# Nanobody design against a beta/gamma crystallin domain

The target is the beta/gamma crystallin 'Greek key' domain-containing protein from Solitalea koreensis.

Target sequence: MIDNHLPGKYITVYDKCNYSGKQFNLKPGVYGQSQFNSTMYKKVSSIKIPPGFIVKVFTGDDFNGTTAIYTKSVACLDSVFNNNIGSVIIEQVGSRPVGSH

Starting nanobody, numbered sequentially along the chain: DVQLVESGGGLVNPGGSLRLSCAASGRTISNYAMGWFRQAPGKEREFVVAISASGTTDDAVSLEGRFTISRDNAKNTVYLQINSLRPEDTAVYYCASTVFKYYVGYFRPAAVDYWGQGTLVTVSS

Structure prediction before any mutation:
């Protein structure tokens, strides 16, 4: 059974440092250029990451360019990634696989 | 530390088949997505096929299903079966692993966290 009743667990991206400004919640998933929210594309400056999440960010579109992996919240992205994240992959430990519908 | 060691490359005739192996250490492959890439002379490294921890696979459409990934969790080893070999399949084949467990469909070189050293496959022309 697909369990869409689970509490909405997600990471939150912000367009200013220190978890400020516009925000958007991202569930576990794969976010290329076409899947990334247009207001947050290359605008992210901080990320709240709950325990159990693995977040891989890319400066390029569609999983290219320079990468970093975060497992804890980032109060201010460094100069390589600040306002420069073009794609993201998010996985939560213990979540059902995306294809399990 | 994670190491991936490929073997099984060699010279093969067109139309033939070959199975490559990737022995992993420092990581239990049943917990991670694993994949294969290849790099022909003078070309960029390209995605071939991947398998998730749950067994879901994804392959490059341009390869027409001739490449099949499988694994043996007891041996901590991933395999690539290559069928109907063509001269354009000549390349160094690399085993790859990511930190992810389930996601396979967006394997680009930048998404790979660990690479093997590669094994050369030569298909005679």
């Amino acid at each position: 059974m697909i369990d869409n009743h689970l509490p909405g667990k997600y990471i939150t991206v912000y367009d200013k440092c220190n978890y400020s400004g516009k925000q958007f919640n991202l569930k576990p998933g794969v976010y290329g250029q076409s899947q990334f929210n247009s207001t947050m594309y290359k605008k992210v400056s901080s990320i709240k990451i709950p325990p159990g999440f693995i977040v891989k960010v890319f400066t390029g579109d569609d999983f290219n360019g320079t990468t970093a992996i975060y497992t804890k919240s980032v109060a201010c992205l460094d100069s390589v990634f600040n306002n420069n994240i073009g794609s993201v992959i998010i996985e939560q430990v213990g979540s059902r696989p995306v294809g399990s519908h | 530390d994670v190491q991936l060691v490929e073997s099984g490359g060699g010279l093969v005739n067109p139309g033939g088949s070959l199975r490559l192996s990737c022995a992993a250490s420092g990581r239990t492959i049943s917990n991670y997505a694993m994949g294969w890439f290849r790099q022909a002379p003078g070309k960029e490294r390209e995605f071939v096929v991947a398998i998730s921890a749950s067994g879901t696979t994804d392959d490059a459409v341009s390869l027409e299903g001739r490449f099949t990934i499988s694994r043996d969790n007891a041996k901590n080893t991933v395999y690539l079966q290559i069928n109907s070999l063509r001269p354009e399949d000549t390349a160094v084949y690399y085993c790859a692993s990511t930190v992810f467990k389930y996601y396979v469909g967006y394997f680009r070189p930048a998404a790979v966290d660990y690479w093997g050293q590669g094994t050369l496959v030569t298909v005679s022309s």

All structures and outcomes here come from a structural model, so they are plausible predictions that no measurement has confirmed.

## K101→Y / Y106→V

Computed binding goes down sharply. In the starting nanobody's CDR3 loop, K101 makes a backbone hydrogen bond to target E91, and Y106 rests against target V30 and F63. Valine may be too short to cover that hydrophobic patch, but the model cannot place the variant reliably. The starting sequence remains the working design.

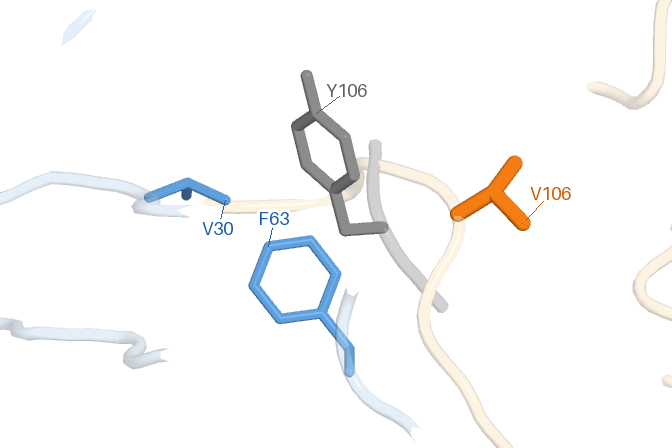
Y106→V near target V30 and F63, overlaid on the earlier pose, with the old side chain gray, the new one orange and target residues blue. The close-ups each come from a single predicted structure, whose polar contacts are dashed; the text goes by what most predictions agree on, which may be fewer bonds.

## K101→F / Y103→N / R108→Y / V112→Y

This variant is far less likely to bind, by the model, and is dropped. Binder Y103 hydrogen-bonds to the backbone of target G29 and I90 while lying against V30, I89 and E91. Asparagine probably lacks the reach for both jobs. The step also replaces the binder residues meeting target E91, F63 and, marginally, K56, and the uncertain pose leaves the cause open.

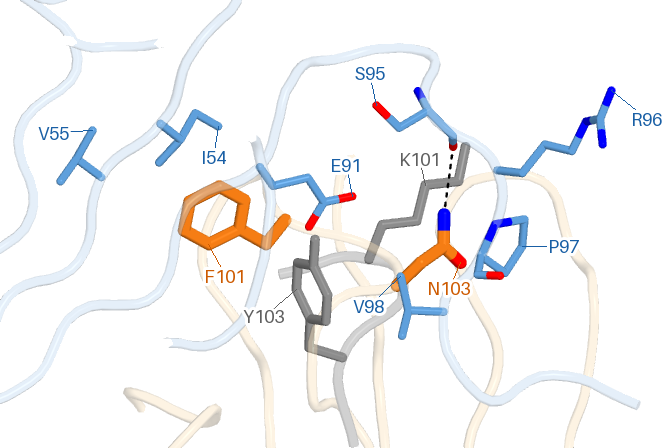
Y103→N and K101→F, with target residues including I54, E91 and P97.

## F100→I / K101→R / Y102→N / A110→G

Computed binding falls steeply, and no dependable pose emerges. Binder F100 covers target I54, K56, I89 and E91, Y102 touches target E91 and P97, and A110 sits against target F58 and N64. Shrinking all three plausibly removes useful surface, obscuring any effect of the arginine. The working design stands.

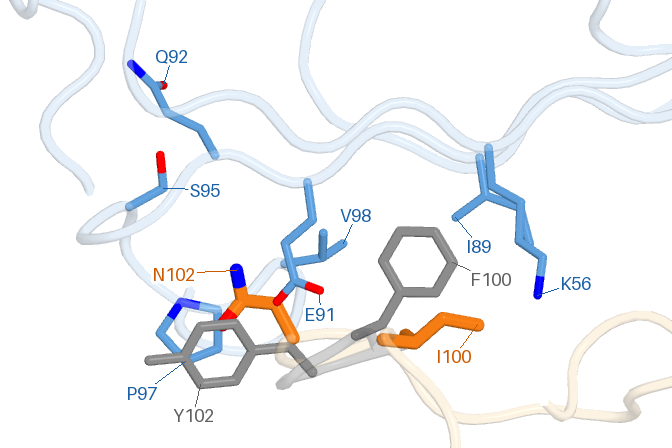
F100→I and Y102→N overlaid on the earlier pose, near target K56, I89, E91 and P97.

## Y102→I / Y106→N

The model rates this pair less likely to bind, so it is set aside. Isoleucine could in principle keep the backbone bond from binder position 102 to target E91, whereas small, polar asparagine seems a poor partner for target V30 and F63. The new contacts are too uncertain to confirm this.

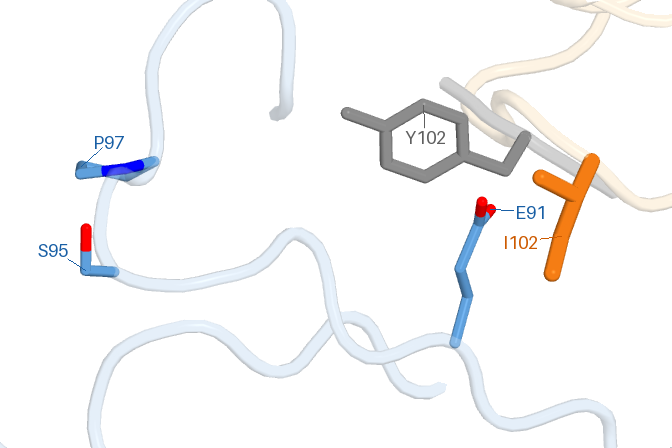
Y102→I beside target E91, S95 and P97.

## F100→Y / A111→F

A large drop in computed binding rules this pair out. Tyrosine adds a hydroxyl near hydrophobic target I54 and I89. Binder A111 lies close to target F58 with its backbone bonded to target K56, so a ring there may cause crowding. Without a reliable pose, either edit could be responsible.

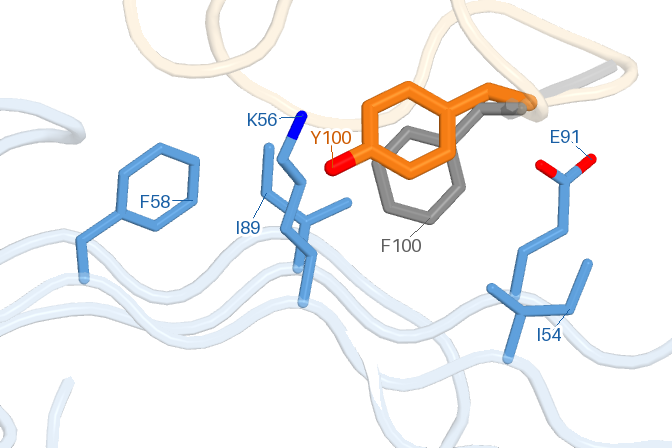
F100→Y overlaid on the earlier pose, among target I54, K56, F58, I89 and E91.

## S54→N / Y103→A

Computed binding goes down, and the variant is discarded. Binder S54, in CDR2, has no lasting contact with the target. The likelier cause is Y103→A, which removes the ring and hydroxyl nestled between target G29 and I90, though the variant's placement is unresolved.

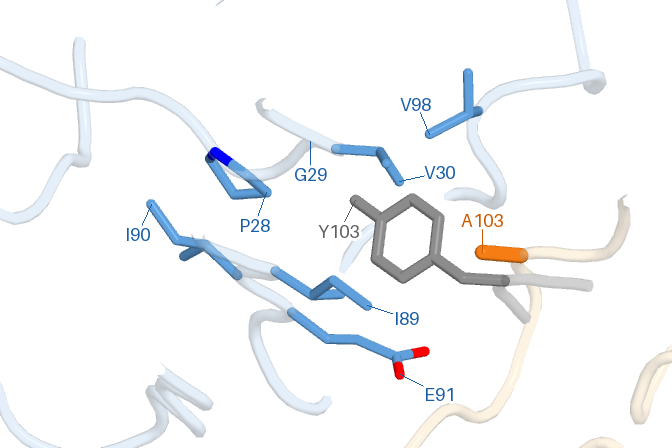
Y103→A overlaid on the earlier pose, near target G29, V30, I89 and I90.

## Y102→N / Y106→W / A110→L / A111→W

By the model, this combination is much less likely to bind, and the working design stays. It removes the binder ring beside target P97 and enlarges side chains facing target V30, F58 and F63. The two alanines may suit a close approach that leaves little room for bulk, but there is no trustworthy pose to check.

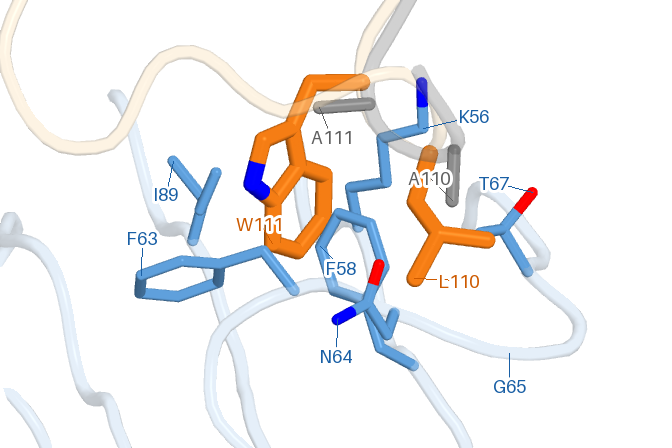
A110→L and A111→W overlaid on the earlier pose, near target K56, F58, F63 and N64.

## K101→R / Y102→K

Computed binding goes up, and this becomes the working design. Both positions keep their backbone bonds to target E91. Binder R101 also lies along target E91 and V93, while K102 gives up the tyrosine's packing against E91 and P97. Extra positive charge near the acidic E91 may help, although no salt bridge appears.

The pose shifts as well: binder V104 meets target V30, and binder Y103 loses its hold on target G29 and V30. The gain belongs to the pair of edits together.

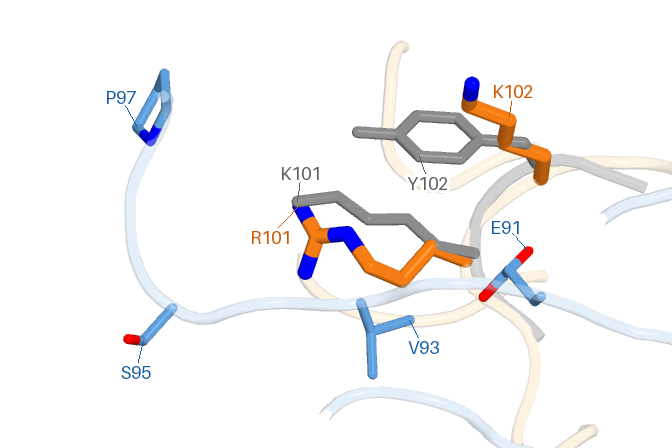
Y102→K and K101→R beside target E91, V93, S95 and P97.

## F100→L / R101→Y / K102→Y / V112→Y

This variant is far less likely to bind, by the model, and is not kept. It removes both positive charges near target E91, trims the ring over target I54 and I89, and adds bulk near target K56. Any of these could explain why it finds no settled pose.

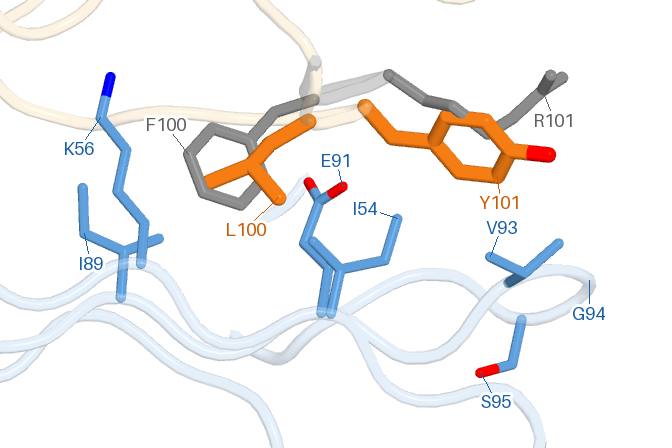
F100→L and R101→Y, with target I54, K56, I89, E91 and V93.

## T56→K / D58→N / G105→D / F107→W

The model finds this variant more likely to bind, and all four edits carry forward. None of these binder positions, 56 and 58 in CDR2 or 105 and 107 in CDR3, holds a steady target contact before or after. Elsewhere, binder Y103 gains contact with target V30 and I89, while binder V104 leaves V30. An indirect effect on loop shape is possible, but the contacts do not identify its source.

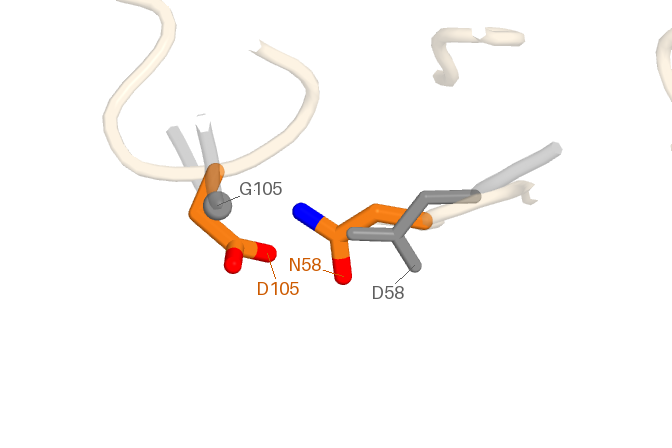
G105→D and D58→N, with no target residue close enough to draw.

## N58→D / R101→K / K102→Y / W107→F

Computed binding drops a long way, so the working design is retained. All four edits restore starting residues. Binder positions 58 and 107 are not in regular contact with the target, while 101 and 102 bond to target E91. The result fits a preference for the arginine and lysine pair, without isolating it or yielding a clear pose.

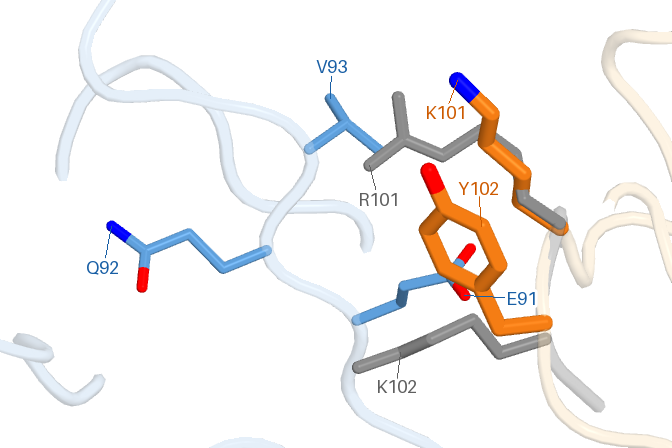
R101→K and K102→Y overlaid on the earlier pose, near target E91, Q92 and V93.

## V99→I / D105→N

Up goes computed binding, and the working design takes both edits. Binder V99 touches only target I69, whereas the longer isoleucine also reaches target I54, a natural hydrophobic match. Binder N105 meets target V30, where a neutral side chain may be easier to accommodate than aspartate. Binder Y106 adds contact with target I89, and R101 loses target V93. Either edit, or both, may supply the gain.

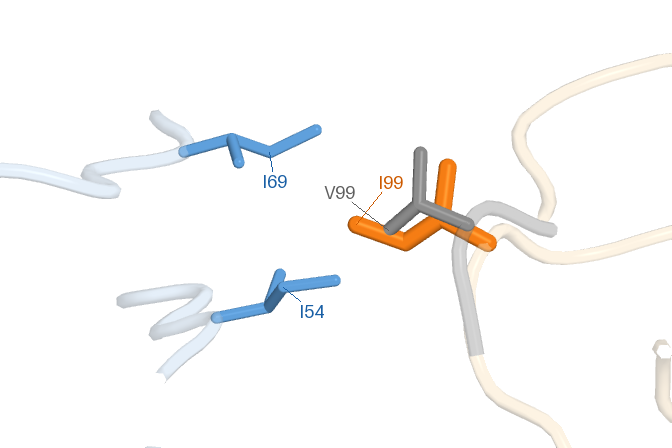
V99→I against target I54 and I69.

## I99→R / Y103→R / R108→K / A111→L

The model makes this variant much less likely to bind, and it is left behind with its pose undetermined. Arginines put charge where binder I99 meets target I54 and I69, and where binder Y103, again bonded to target G29, covers V30 and I89. These greasy surfaces probably disfavor it. The other edits alter residues facing target F63 and F58.

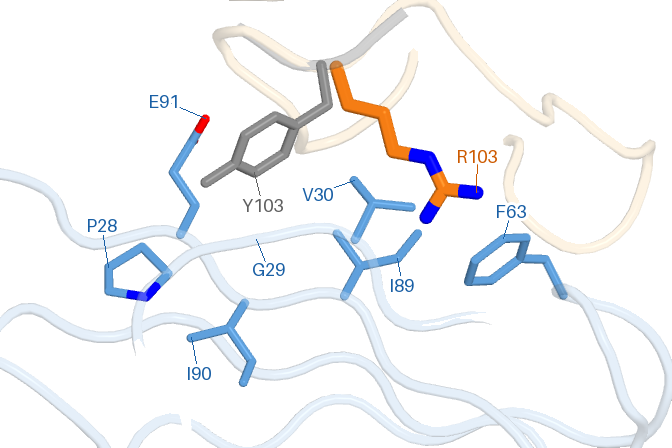
Y103→R overlaid on the earlier pose, near target G29, V30, I89 and I90.

## Y106→H / A110→L

Computed binding falls heavily, and neither edit is kept. Histidine is smaller and more polar than the tyrosine spanning target V30, F63 and I89. Leucine may overfill the alanine's space beside target F58 and N64. Both are inferences from the old contacts, since the variant has no convincing pose.

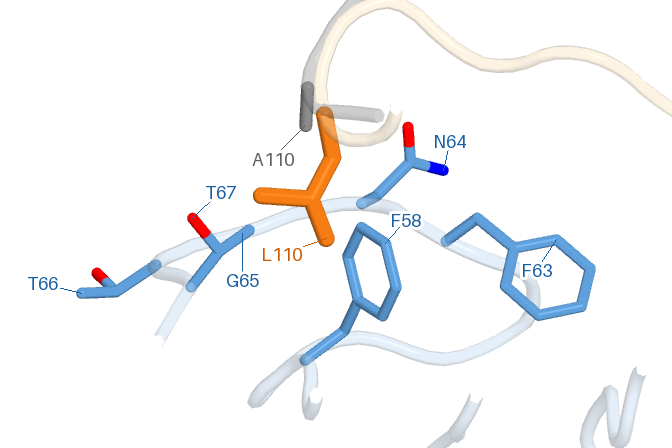
A110→L overlaid on the earlier pose, near target F58, F63 and N64.

## F100→L / V112→S

This pair is far less likely to bind, by the model, and is discarded. Binder L100 still touches target I89 and E91 but no longer reaches I54 or K56, and S112 loses the valine's faint contact with target K56.

Binder Y103 loses its hydrogen bonds to target G29 and I90, gaining a backbone bond to E91, while binder R101 trades packing against target E91 for V93. This suggests that the broad phenylalanine ring helps seat the neighboring loop, though the serine may contribute to the loss.

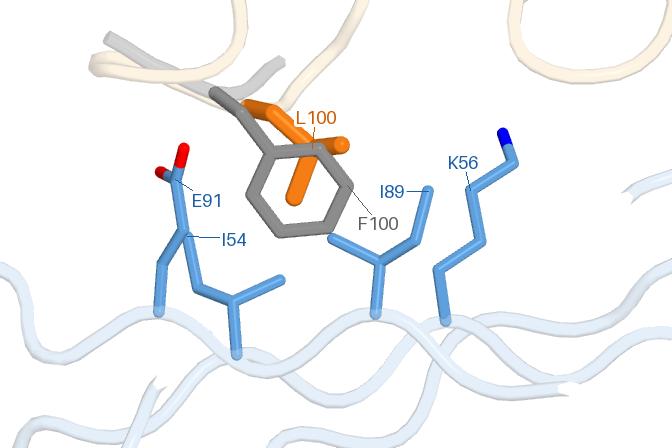
F100→L with target I54, K56, I89 and E91.

## Y103→P / R108→V

A steep fall in computed binding leaves the working design unchanged. Proline cannot reproduce the tyrosine's bonds to target G29 and I90, and it constrains the backbone. Valine lacks the length of the arginine lying against target F63. The model offers no firm pose to separate these effects.

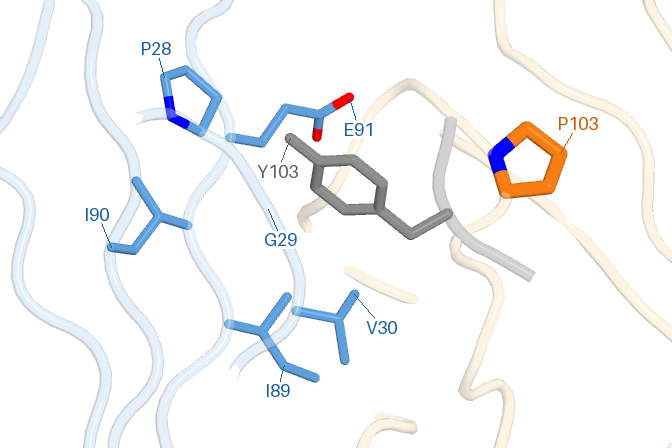
Y103→P near target G29, V30, I89 and I90.

## R101→L / R108→P

By the model, binding becomes much less likely, and the pair is dropped. Leucine removes a positive charge beside target E91, while proline replaces the long side chain against target F63 and may bend the loop. The variant's own contacts remain uncertain.

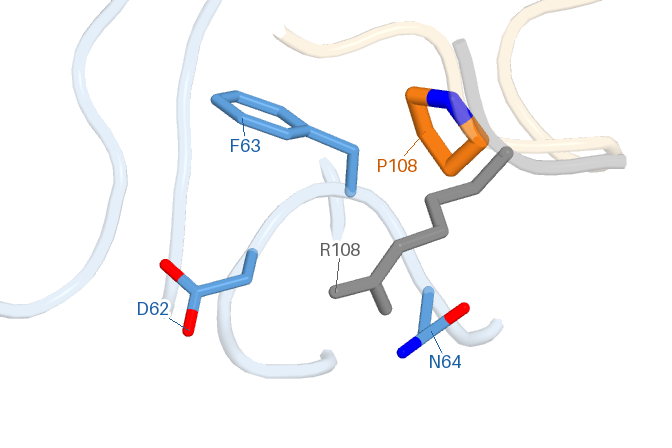
R108→P overlaid on the earlier pose, near target D62, F63 and N64.

## Y103→R / Y106→M

Computed binding goes down by a wide margin, so these edits are not adopted. Both tyrosines border target V30 and I89. Flexible side chains may cover that surface less well than rings, though no reliable pose shows how.

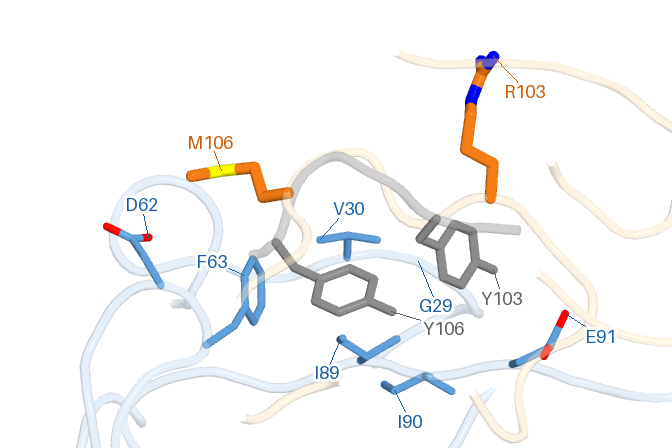
Y103→R and Y106→M, with target G29, V30, F63, I89 and I90.

## The resulting design

The best design carries T56→K / D58→N / V99→I / K101→R / Y102→K / G105→N / F107→W. By the model, it is far more likely to bind than the start, and its interface is predicted with confidence.

Final sequence: DVQLVESGGGLVNPGGSLRLSCAASGRTISNYAMGWFRQAPGKEREFVVAISASGKTNDAVSLEGRFTISRDNAKNTVYLQINSLRPEDTAVYYCASTIFRKYVNYWRPAAVDYWGQGTLVTVSS

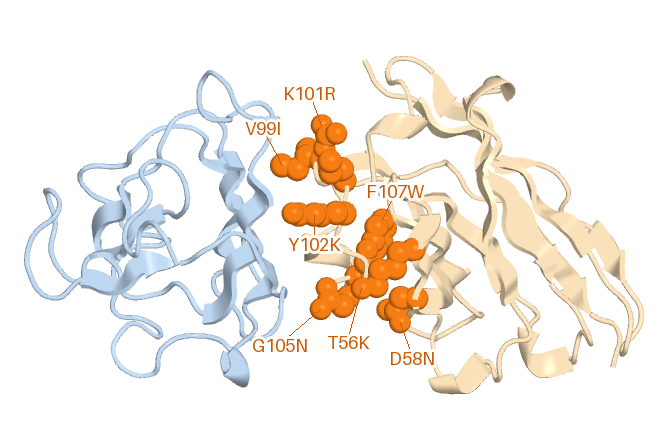
The final complex, target pale blue and binder pale orange, with side chains that differ from the start as orange spheres.

## What the predictions favor

CDR3 carries the interface. The predictions favor hydrophobic binder residues over target I54, I69 and I89, with isoleucine at 99 and phenylalanine at 100. They favor tyrosine at binder 103, bonding to the backbone of target G29 and I90, and at binder 106, covering target V30, F63 and I89, with neutral N105 alongside.

Binder R101 and K102 are favored as a pair, their backbones bonded to target E91. Binder R108 lies against target F63, the small A110 and A111 fit beside target F58, and binder D113 forms a salt bridge with target K56 that no step tests.

The predictions argue against replacing binder F100, Y103, Y106 or R108, enlarging A110 or A111, and placing charge on the hydrophobic patch. Every step combines edits, so these preferences for single positions remain inferences.